# Sequence edits to a minibinder against a Pseudomonas soluble lytic murein transglycosylase

The binder covers a surface of Pseudomonas soluble lytic murein transglycosylase that is rich in aromatic side chains and prolines, with charged residues among them. It is a 65-residue minibinder with a long N-terminal loop and three helices. All structures and outcomes here are model-based predictions, and none has been tested experimentally.

Target sequence: MKPFIIALALCGVCSAVEAEMPPPAYQRAGLQGGVPPAVLYAVAKVESNFKIKIGTYPWPWTLNIKGQGYFFATRGEACEAALKGLQQHGKYGVDIGLTQQNWGWVGSQHYAHPCDALSPNDNLQTAAIELRKCFEKEGDWVRAAGCYHRPAGGEPARRYRAIFNKRYIQVIGGN

Starting binder: MKFFKSNSGGKDKKVNKKRMKQLRKMIDKVAATITKPSKLGLYVIALRVLAKLGVIDYEILEALE

The two are predicted to dock like this:
Amino acid sequence: MKPFIIALALCGVCSAVEAEMPPPAYQRAGLQGGVPPAVLYAVAKVESNFKIKIGTYPWPWTLNIKGQGYFFATRGEACEAALKGLQQHGKYGVDIGLTQQNWGWVGSQHYAHPCDALSPNDNLQTAAIELRKCFEKEGDWVRAAGCYHRPAGGEPARRYRAIFNKRYIQVIGGN
Amino acid sequence: MKFFKSNSGGKDKKVNKKRMKQLRKMIDKVAATITKPSKLGLYVIALRVLAKLGVIDYEILEALE
Repeated sequence: MKPFIIALALCGVCSAVEAEMPPPAYQRAGLQGGVPPAVLYAVAKVESNFKIKIGTYPWPWTLNIKGQGYFFATRGEACEAALKGLQQHGKYGVDIGLTQQNWGWVGSQHYAHPCDALSPNDNLQTAAIELRKCFEKEGDWVRAAGCYHRPAGGEPARRYRAIFNKRYIQVIGGN
Repeated sequence: MKFFKSNSGGKDKKVNKKRMKQLRKMIDKVAATITKPSKLGLYVIALRVLAKLGVIDYEILEALE
């Protein structure tokens, strides 16, 4: 049947020979921090999963405020919402930016001001530092991603590893 | 000093959700008018077009370049 020949050719094209190359920003931060760029990019895709018709991509102006996710069109709007969220819920109540850095646990160790965590390049550099620490503890990048999300481990870390692994496979060799 | 503006969080959330829905539609519309070999390439070009039009800021492209 001729459809099978076409499907085989399309399957060859879809075999992820055309893997999604991490954008240059992820290559720089990954190289600087000793983290594979595909790992860093997959973390960002999981953490700030901005969905449009053609795919899911990281979005720098992303917050989680007390478990609720928000996307903003501008850095200024995200900054205002982050400061309000911190005022209302305390320093542990807001995750910030491309890789969703919790202000109290992570951001305050790296930045003087919470809105500095929105900087795309700085957010990626901090994430690479934290992922590298996790890798040195865990010895594996999938486990390191889980550690990044939940250092204490447990079911949340295991669940995150499964989600991360799906994105990571898509980046390195998937669709 | 007027703090009641900061206490209108519910209204701000609703307005923001509508704005982001409109932004997603704009990205999809721009991406649909472009011929590119990759979906990431379409996304980057769509954001660059919208930044040039003043819909979003150019700084968002730092995450991609």

Initially, the binder's first helix lies against target Phe50, Trp59 and Phe71, its second against Ile52 and Tyr57, and its third against Pro60 and Trp61. Each variant is compared with the parent sequence, the best design up to that point.

## R19T/R24K

Consider R19T/R24K, which is predicted to leave binding about unchanged. In the first helix, binder Arg19 forms a salt bridge with target Glu77, whereas Thr19 only grazes Ala73. Lys24, like the arginine it replaces, rests on target Phe50 and hydrogen-bonds to the Lys51 backbone. The pose shifts: binder Phe3 and Phe4 reach target Trp105, His149 and Arg150, while binder Leu47 leaves Trp59. Gains and losses may cancel, and neither edit is kept.

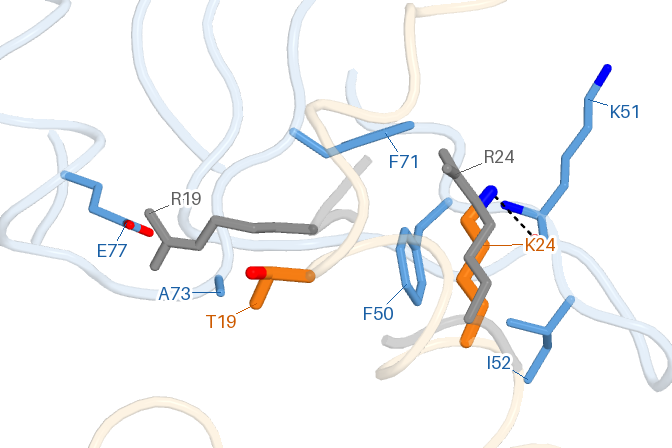
R19T/R24K near target Phe50, Lys51, Ala73 and Glu77, with old side chains in gray, new ones in orange and target residues in blue. Dashes in these pictures mark polar contacts in a single prediction; a bond that most other predictions lack is treated as absent in the text.

## E65R

In terms of binding the target, E65R is predicted to make the binder far superior to the parent sequence. The C-terminal residue keeps its backbone hydrogen bond to target Arg28 and adds one to the Ala25 backbone, although binder Lys39 and Leu40 each lose a contact. Arginine may seat the terminus better, but no new side-chain interaction explains so large a gain. E65R is carried forward.

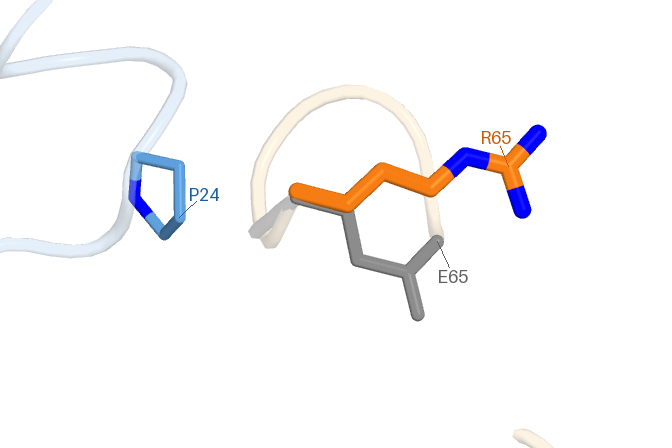
E65R beside target Pro24.

## S6D

Incorporating S6D is expected to reduce affinity. Neither serine nor aspartate at this position in the binder's N-terminal loop touches the target consistently, so the contacts do not explain the loss. Ser6 stays.

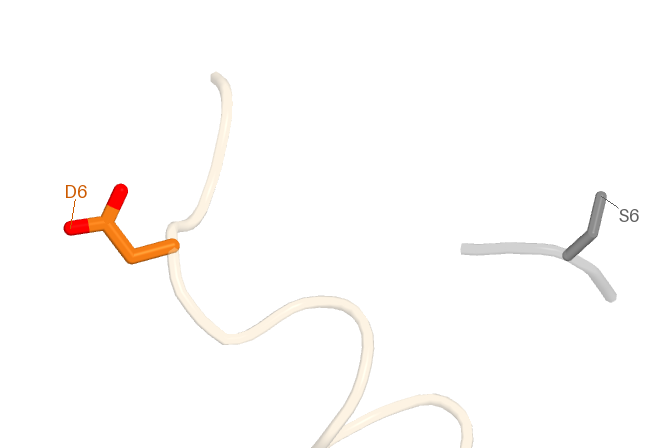
S6D, with the earlier binder laid onto the new pose and no target residue near enough to draw.

## E59L

The E59L variant is predicted to bind far more weakly than the parent sequence. Binder Glu59, in the third helix, lies against target Trp61 and Arg75 and forms a salt bridge with the arginine. With leucine, no reliable binding arrangement emerges. Leucine offers hydrophobic surface but no charge, which suggests that the salt bridge helps anchor this helix. Glu59 is retained.

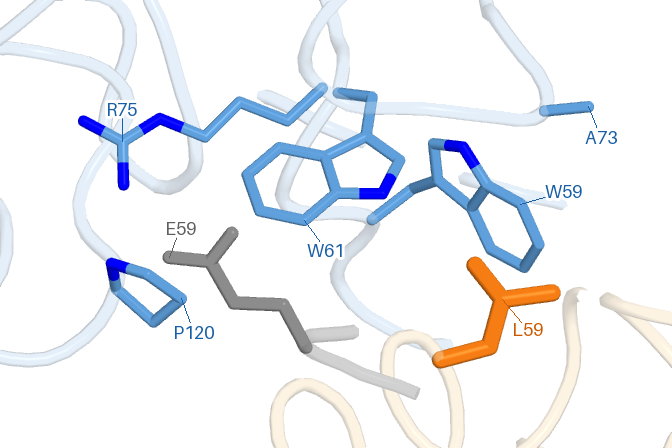
E59L laid onto the earlier pose, near target Trp59, Trp61 and Arg75.

## F4M/R65E

Consider F4M/R65E, which is predicted to hurt binding. Binder Phe4 only brushes target Glu77, and Met4 finds no lasting partner. Restoring Glu65 removes the backbone bond to target Ala25, and in the shifted pose binder Ile56 leaves Ala73. The loss agrees with the earlier benefit of Arg65, although F4M may contribute. Both edits are dropped.

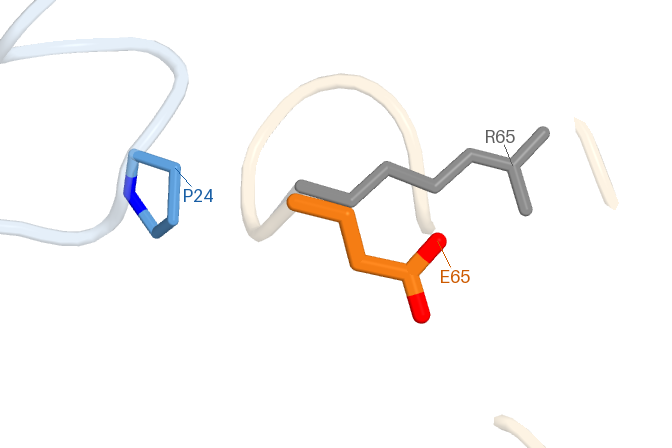
R65E beside target Pro24.

## K5R/L23I

For target binding, K5R/L23I presumably makes the binder superior to the parent sequence. Binder Lys5 only skims target Glu77, whereas Arg5, in a shifted pose, lies against Val106, Glu130 and Tyr148. It forms a salt bridge with Glu130 and hydrogen-bonds to the Cys147 and Tyr148 backbones, while its own backbone pairs with those of Asn102 and His149. Arginine's broad guanidinium group suits such a cluster of acceptors.

Binder residue 23, in the first helix, trades target Trp59 for Ala73. Binder Phe3 and Phe4 settle onto target Trp105, Pro151 and His149, while Lys13, Asn16 and Arg24 lose contacts with aromatic residues. Loop anchoring is a plausible cause of the gain, but neither edit is tested alone. Both are carried forward.

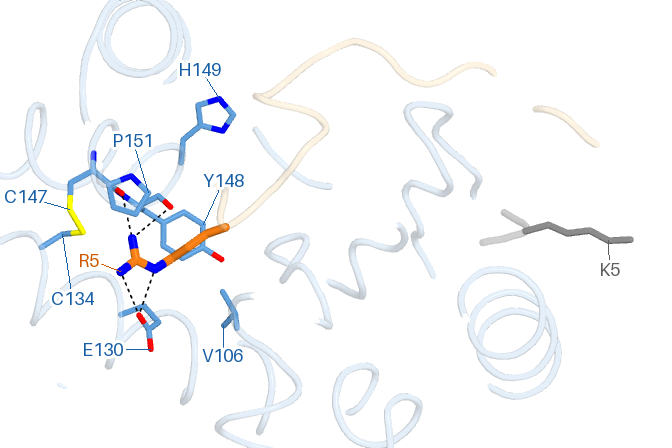
K5R near target Val106, Glu130, Cys147 and Tyr148, with the earlier binder laid onto the new pose.

## M20I/R24K

Incorporating M20I/R24K is expected to boost affinity. Binder Met20 touches target Phe50, Trp59, Phe71, Phe72 and Ala73, while the shorter Ile20 keeps only Phe71 and Phe72. Lys24 preserves the hydrogen bond to the target's Lys51 backbone and adds packing against Phe50, Lys51 and Ile52. In the loop, binder Asp12 gains a hydrogen bond to target Asn64, Lys11 approaches the like-charged Arg159, and Ser8 loses its bonds to Glu47 and Asp95. The pair may fit the aromatic patch better together, but their shares cannot be separated. Both are carried forward.

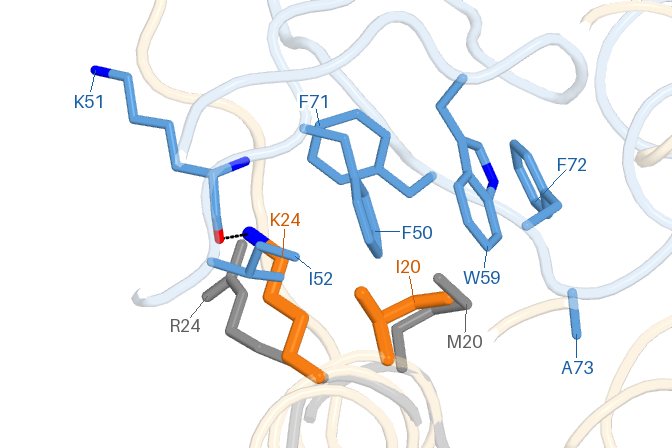
M20I/R24K near target Phe50, Lys51, Ile52, Phe71 and Phe72.

## K39G/R65Y

The K39G/R65Y variant is predicted to bind far more weakly than the parent sequence. In the second helix, Gly39 gives up the lysine's contact with target Ile54 and makes a backbone hydrogen bond to Tyr57. Tyr65, like glutamate before it, bonds to target Arg28 but not Ala25. That loss or glycine's tendency to loosen helices could be responsible. Neither edit is kept.

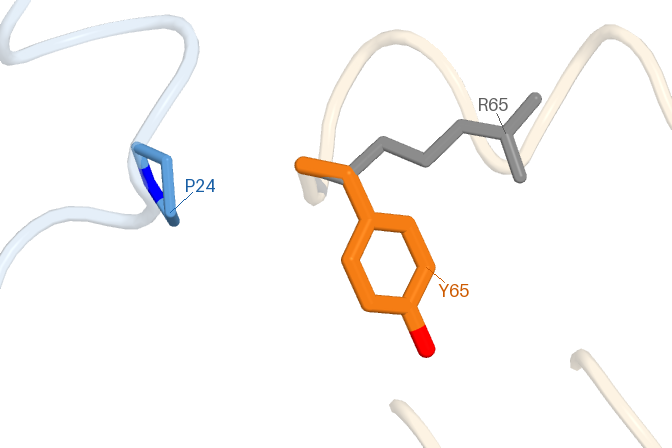
R65Y beside target Pro24.

## F4W/K39P

Consider F4W/K39P, which is predicted to weaken binding. Binder Trp4 covers the same target residues as phenylalanine (His149, Arg150 and Pro156), and Pro39 still touches Ile54. Nearby in the loop, however, binder Arg5 loses its bond to the target's Tyr148 backbone, and Asn7 leaves Asp95. The larger ring may disturb the loop, or proline may alter the second helix. Both edits are dropped.

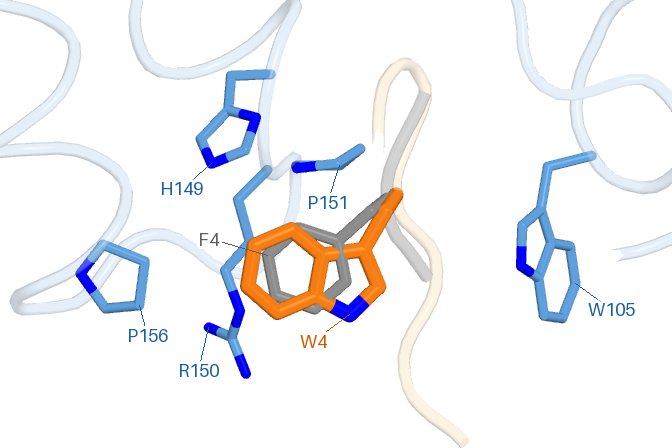
F4W near target His149, Arg150 and Pro156.

## K24Y

In terms of binding, K24Y presumably makes the binder far inferior to the parent sequence. Tyrosine still lies against target Phe50 and Ile52 but loses Lys51, including the hydrogen bond to its backbone. The binder's loop also changes partners, with Asp12 exchanging target Asn64 for a salt bridge to Lys51. Lysine and arginine both reach the Lys51 backbone, so the site appears to favor a long, flexible donor over a rigid ring. Lys24 stays.

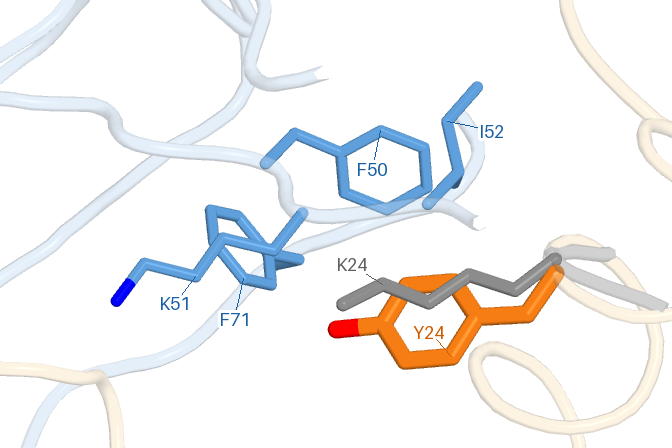
K24Y near target Phe50, Lys51 and Ile52.

## F3P/F4W

Incorporating F3P/F4W is expected to leave affinity about the same. Binder Pro3 keeps the contact with target Trp105 but loses Pro151. Trp4 again matches phenylalanine's contacts, and binder Arg5 again loses its bond to the Tyr148 backbone. Tryptophan therefore seems tolerable, which casts suspicion on K39P in the earlier pairing, although Pro3 could be compensating here. The parent sequence stands.

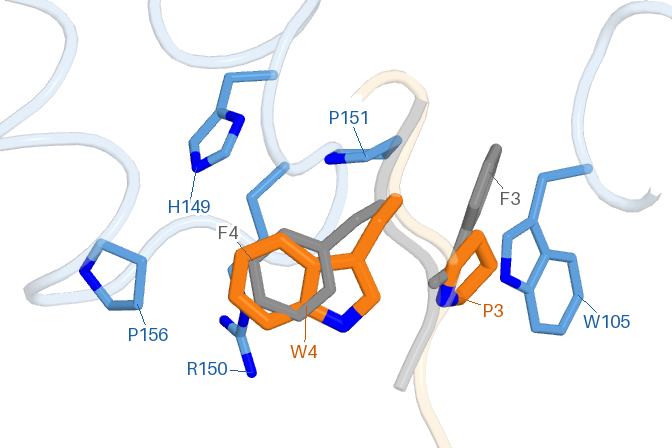
F3P/F4W near target Trp105, His149, Arg150 and Pro151.

## G9S/K39P

Predicted binding of the G9S/K39P variant is far weaker than that of the parent sequence. Glycine and serine at binder loop position 9 both only graze target Val46, Tyr160, Ile163 and their neighbors. Pro39 now leaves target Ile54 and makes a backbone bond to Tyr57, while binder Asp12 loses its bonds to Asn64 and Gly69. The loop may need glycine's flexibility, but proline is common to this variant and an earlier weakened one. Neither edit is kept.

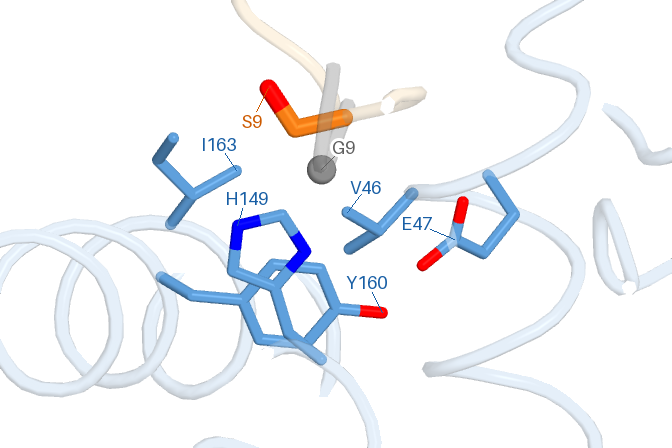
G9S near target Val46, Glu47, Tyr160 and Ile163.

## A31M

Consider A31M, which is predicted to hurt binding greatly. Binder Ala31, in the first helix, touches target Ile54. Methionine keeps that contact and adds Ile52, which binder Ile27 now also reaches. These added contacts do not explain the loss, though the larger side chain may crowd a close-fitting spot. Ala31 is retained.

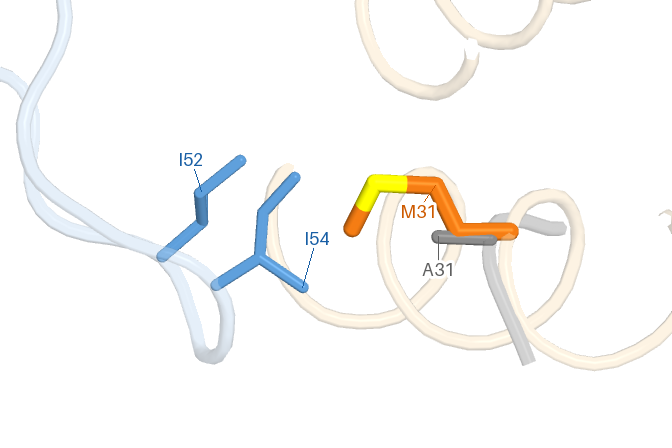
A31M near target Ile52 and Ile54.

## L64F

For target binding, L64F presumably leaves the binder on par with the parent sequence. Binder Leu64, in the third helix, rests on target Pro23, and phenylalanine extends to Pro58. Binder Ala63 gains contacts with target Tyr26 and Pro60, while Asp12 loses its bond to Gly69. This proline-lined patch seems to accept either hydrophobic side chain, and Leu64 stays.

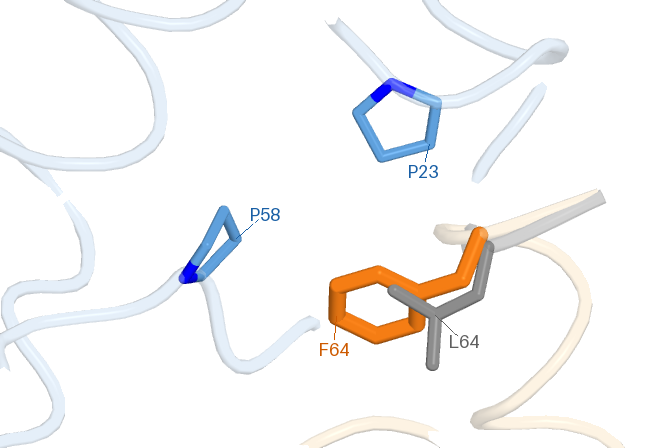
L64F near target Pro23 and Pro58.

## V15M/I23M

Incorporating V15M/I23M is expected to reduce affinity sharply. Binder Val15, in the loop, lies against target Gln68 and Tyr70 and pairs its backbone with that of Gly69. Met15 holds none of these contacts, and binder Asp12 loses target Asn64. Met23 adds target Phe50 and Trp59 to the isoleucine's contact with Ala73. Release of the loop is a plausible cause, since β-branched valine favors an extended backbone, but the edits are not separated. Both are dropped.

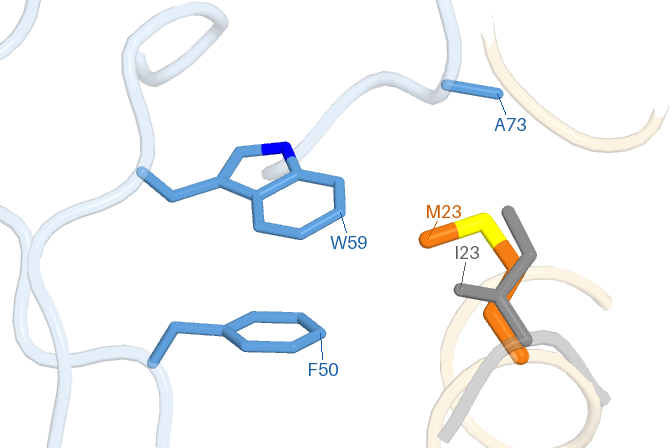
I23M near target Phe50, Trp59 and Ala73.

## A63R

The A63R variant is predicted to bind far more weakly than the parent sequence. Binder Ala63, in the third helix, sits against target Leu98. With arginine, the binder adopts a different pose, in which this residue touches target Ile54 instead. A long, charged side chain probably cannot fit the original hydrophobic site. Ala63 is retained.

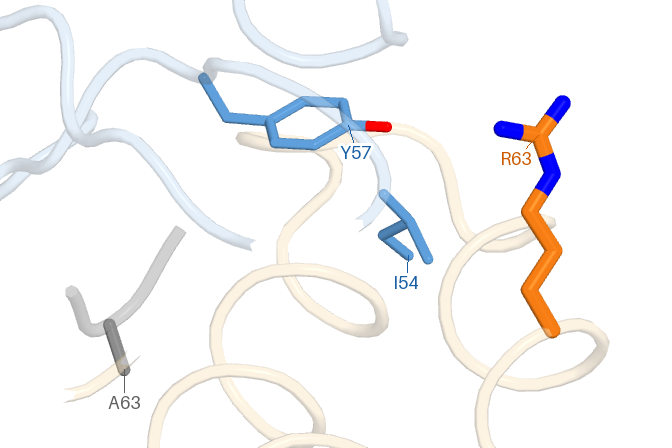
A63R near target Ile54 and Tyr57, with the earlier binder laid onto the new pose.

## The resulting design

The best design combines K5R, M20I, L23I, R24K and E65R. It is predicted to bind far better than the starting binder, and its interface is modelled with confidence.

Final binder: MKFFRSNSGGKDKKVNKKRIKQIKKMIDKVAATITKPSKLGLYVIALRVLAKLGVIDYEILEALR

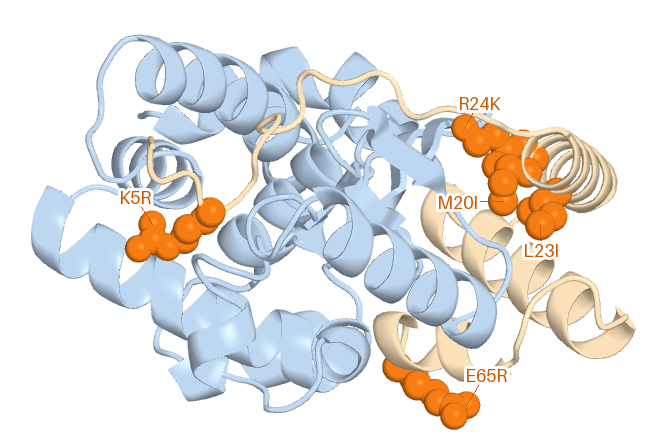
The final complex, with the target in pale blue, the binder in pale orange and side chains that differ from the start as orange spheres.

## What the target favors

The predictions favor a hydrophobic core held by specific polar contacts. Binder Ile20, Ile27, Tyr43, Leu47 and Ile60 cover the target's Phe50, Tyr57, Trp59, Trp61 and Phe71, although only position 20 among these is varied. Single edits support glutamate at binder position 59 opposite target Arg75, lysine at 24 reaching the Lys51 backbone, arginine at 65, and small alanines at 31 and 63. Position 64 accepts leucine or phenylalanine.

Evidence from paired edits is less certain. It favors an anchored binder loop, with an aromatic ring at position 4 against target His149, arginine at 5 beside Glu130, and valine at 15 along Gly69.

The predictions argue against removing the charge at binder position 59, placing tyrosine at 24 or aspartate at 6, enlarging 31 or 63 and, more tentatively, putting glycine or proline at 39. Extra hydrophobic contact alone is no assurance of better predicted binding.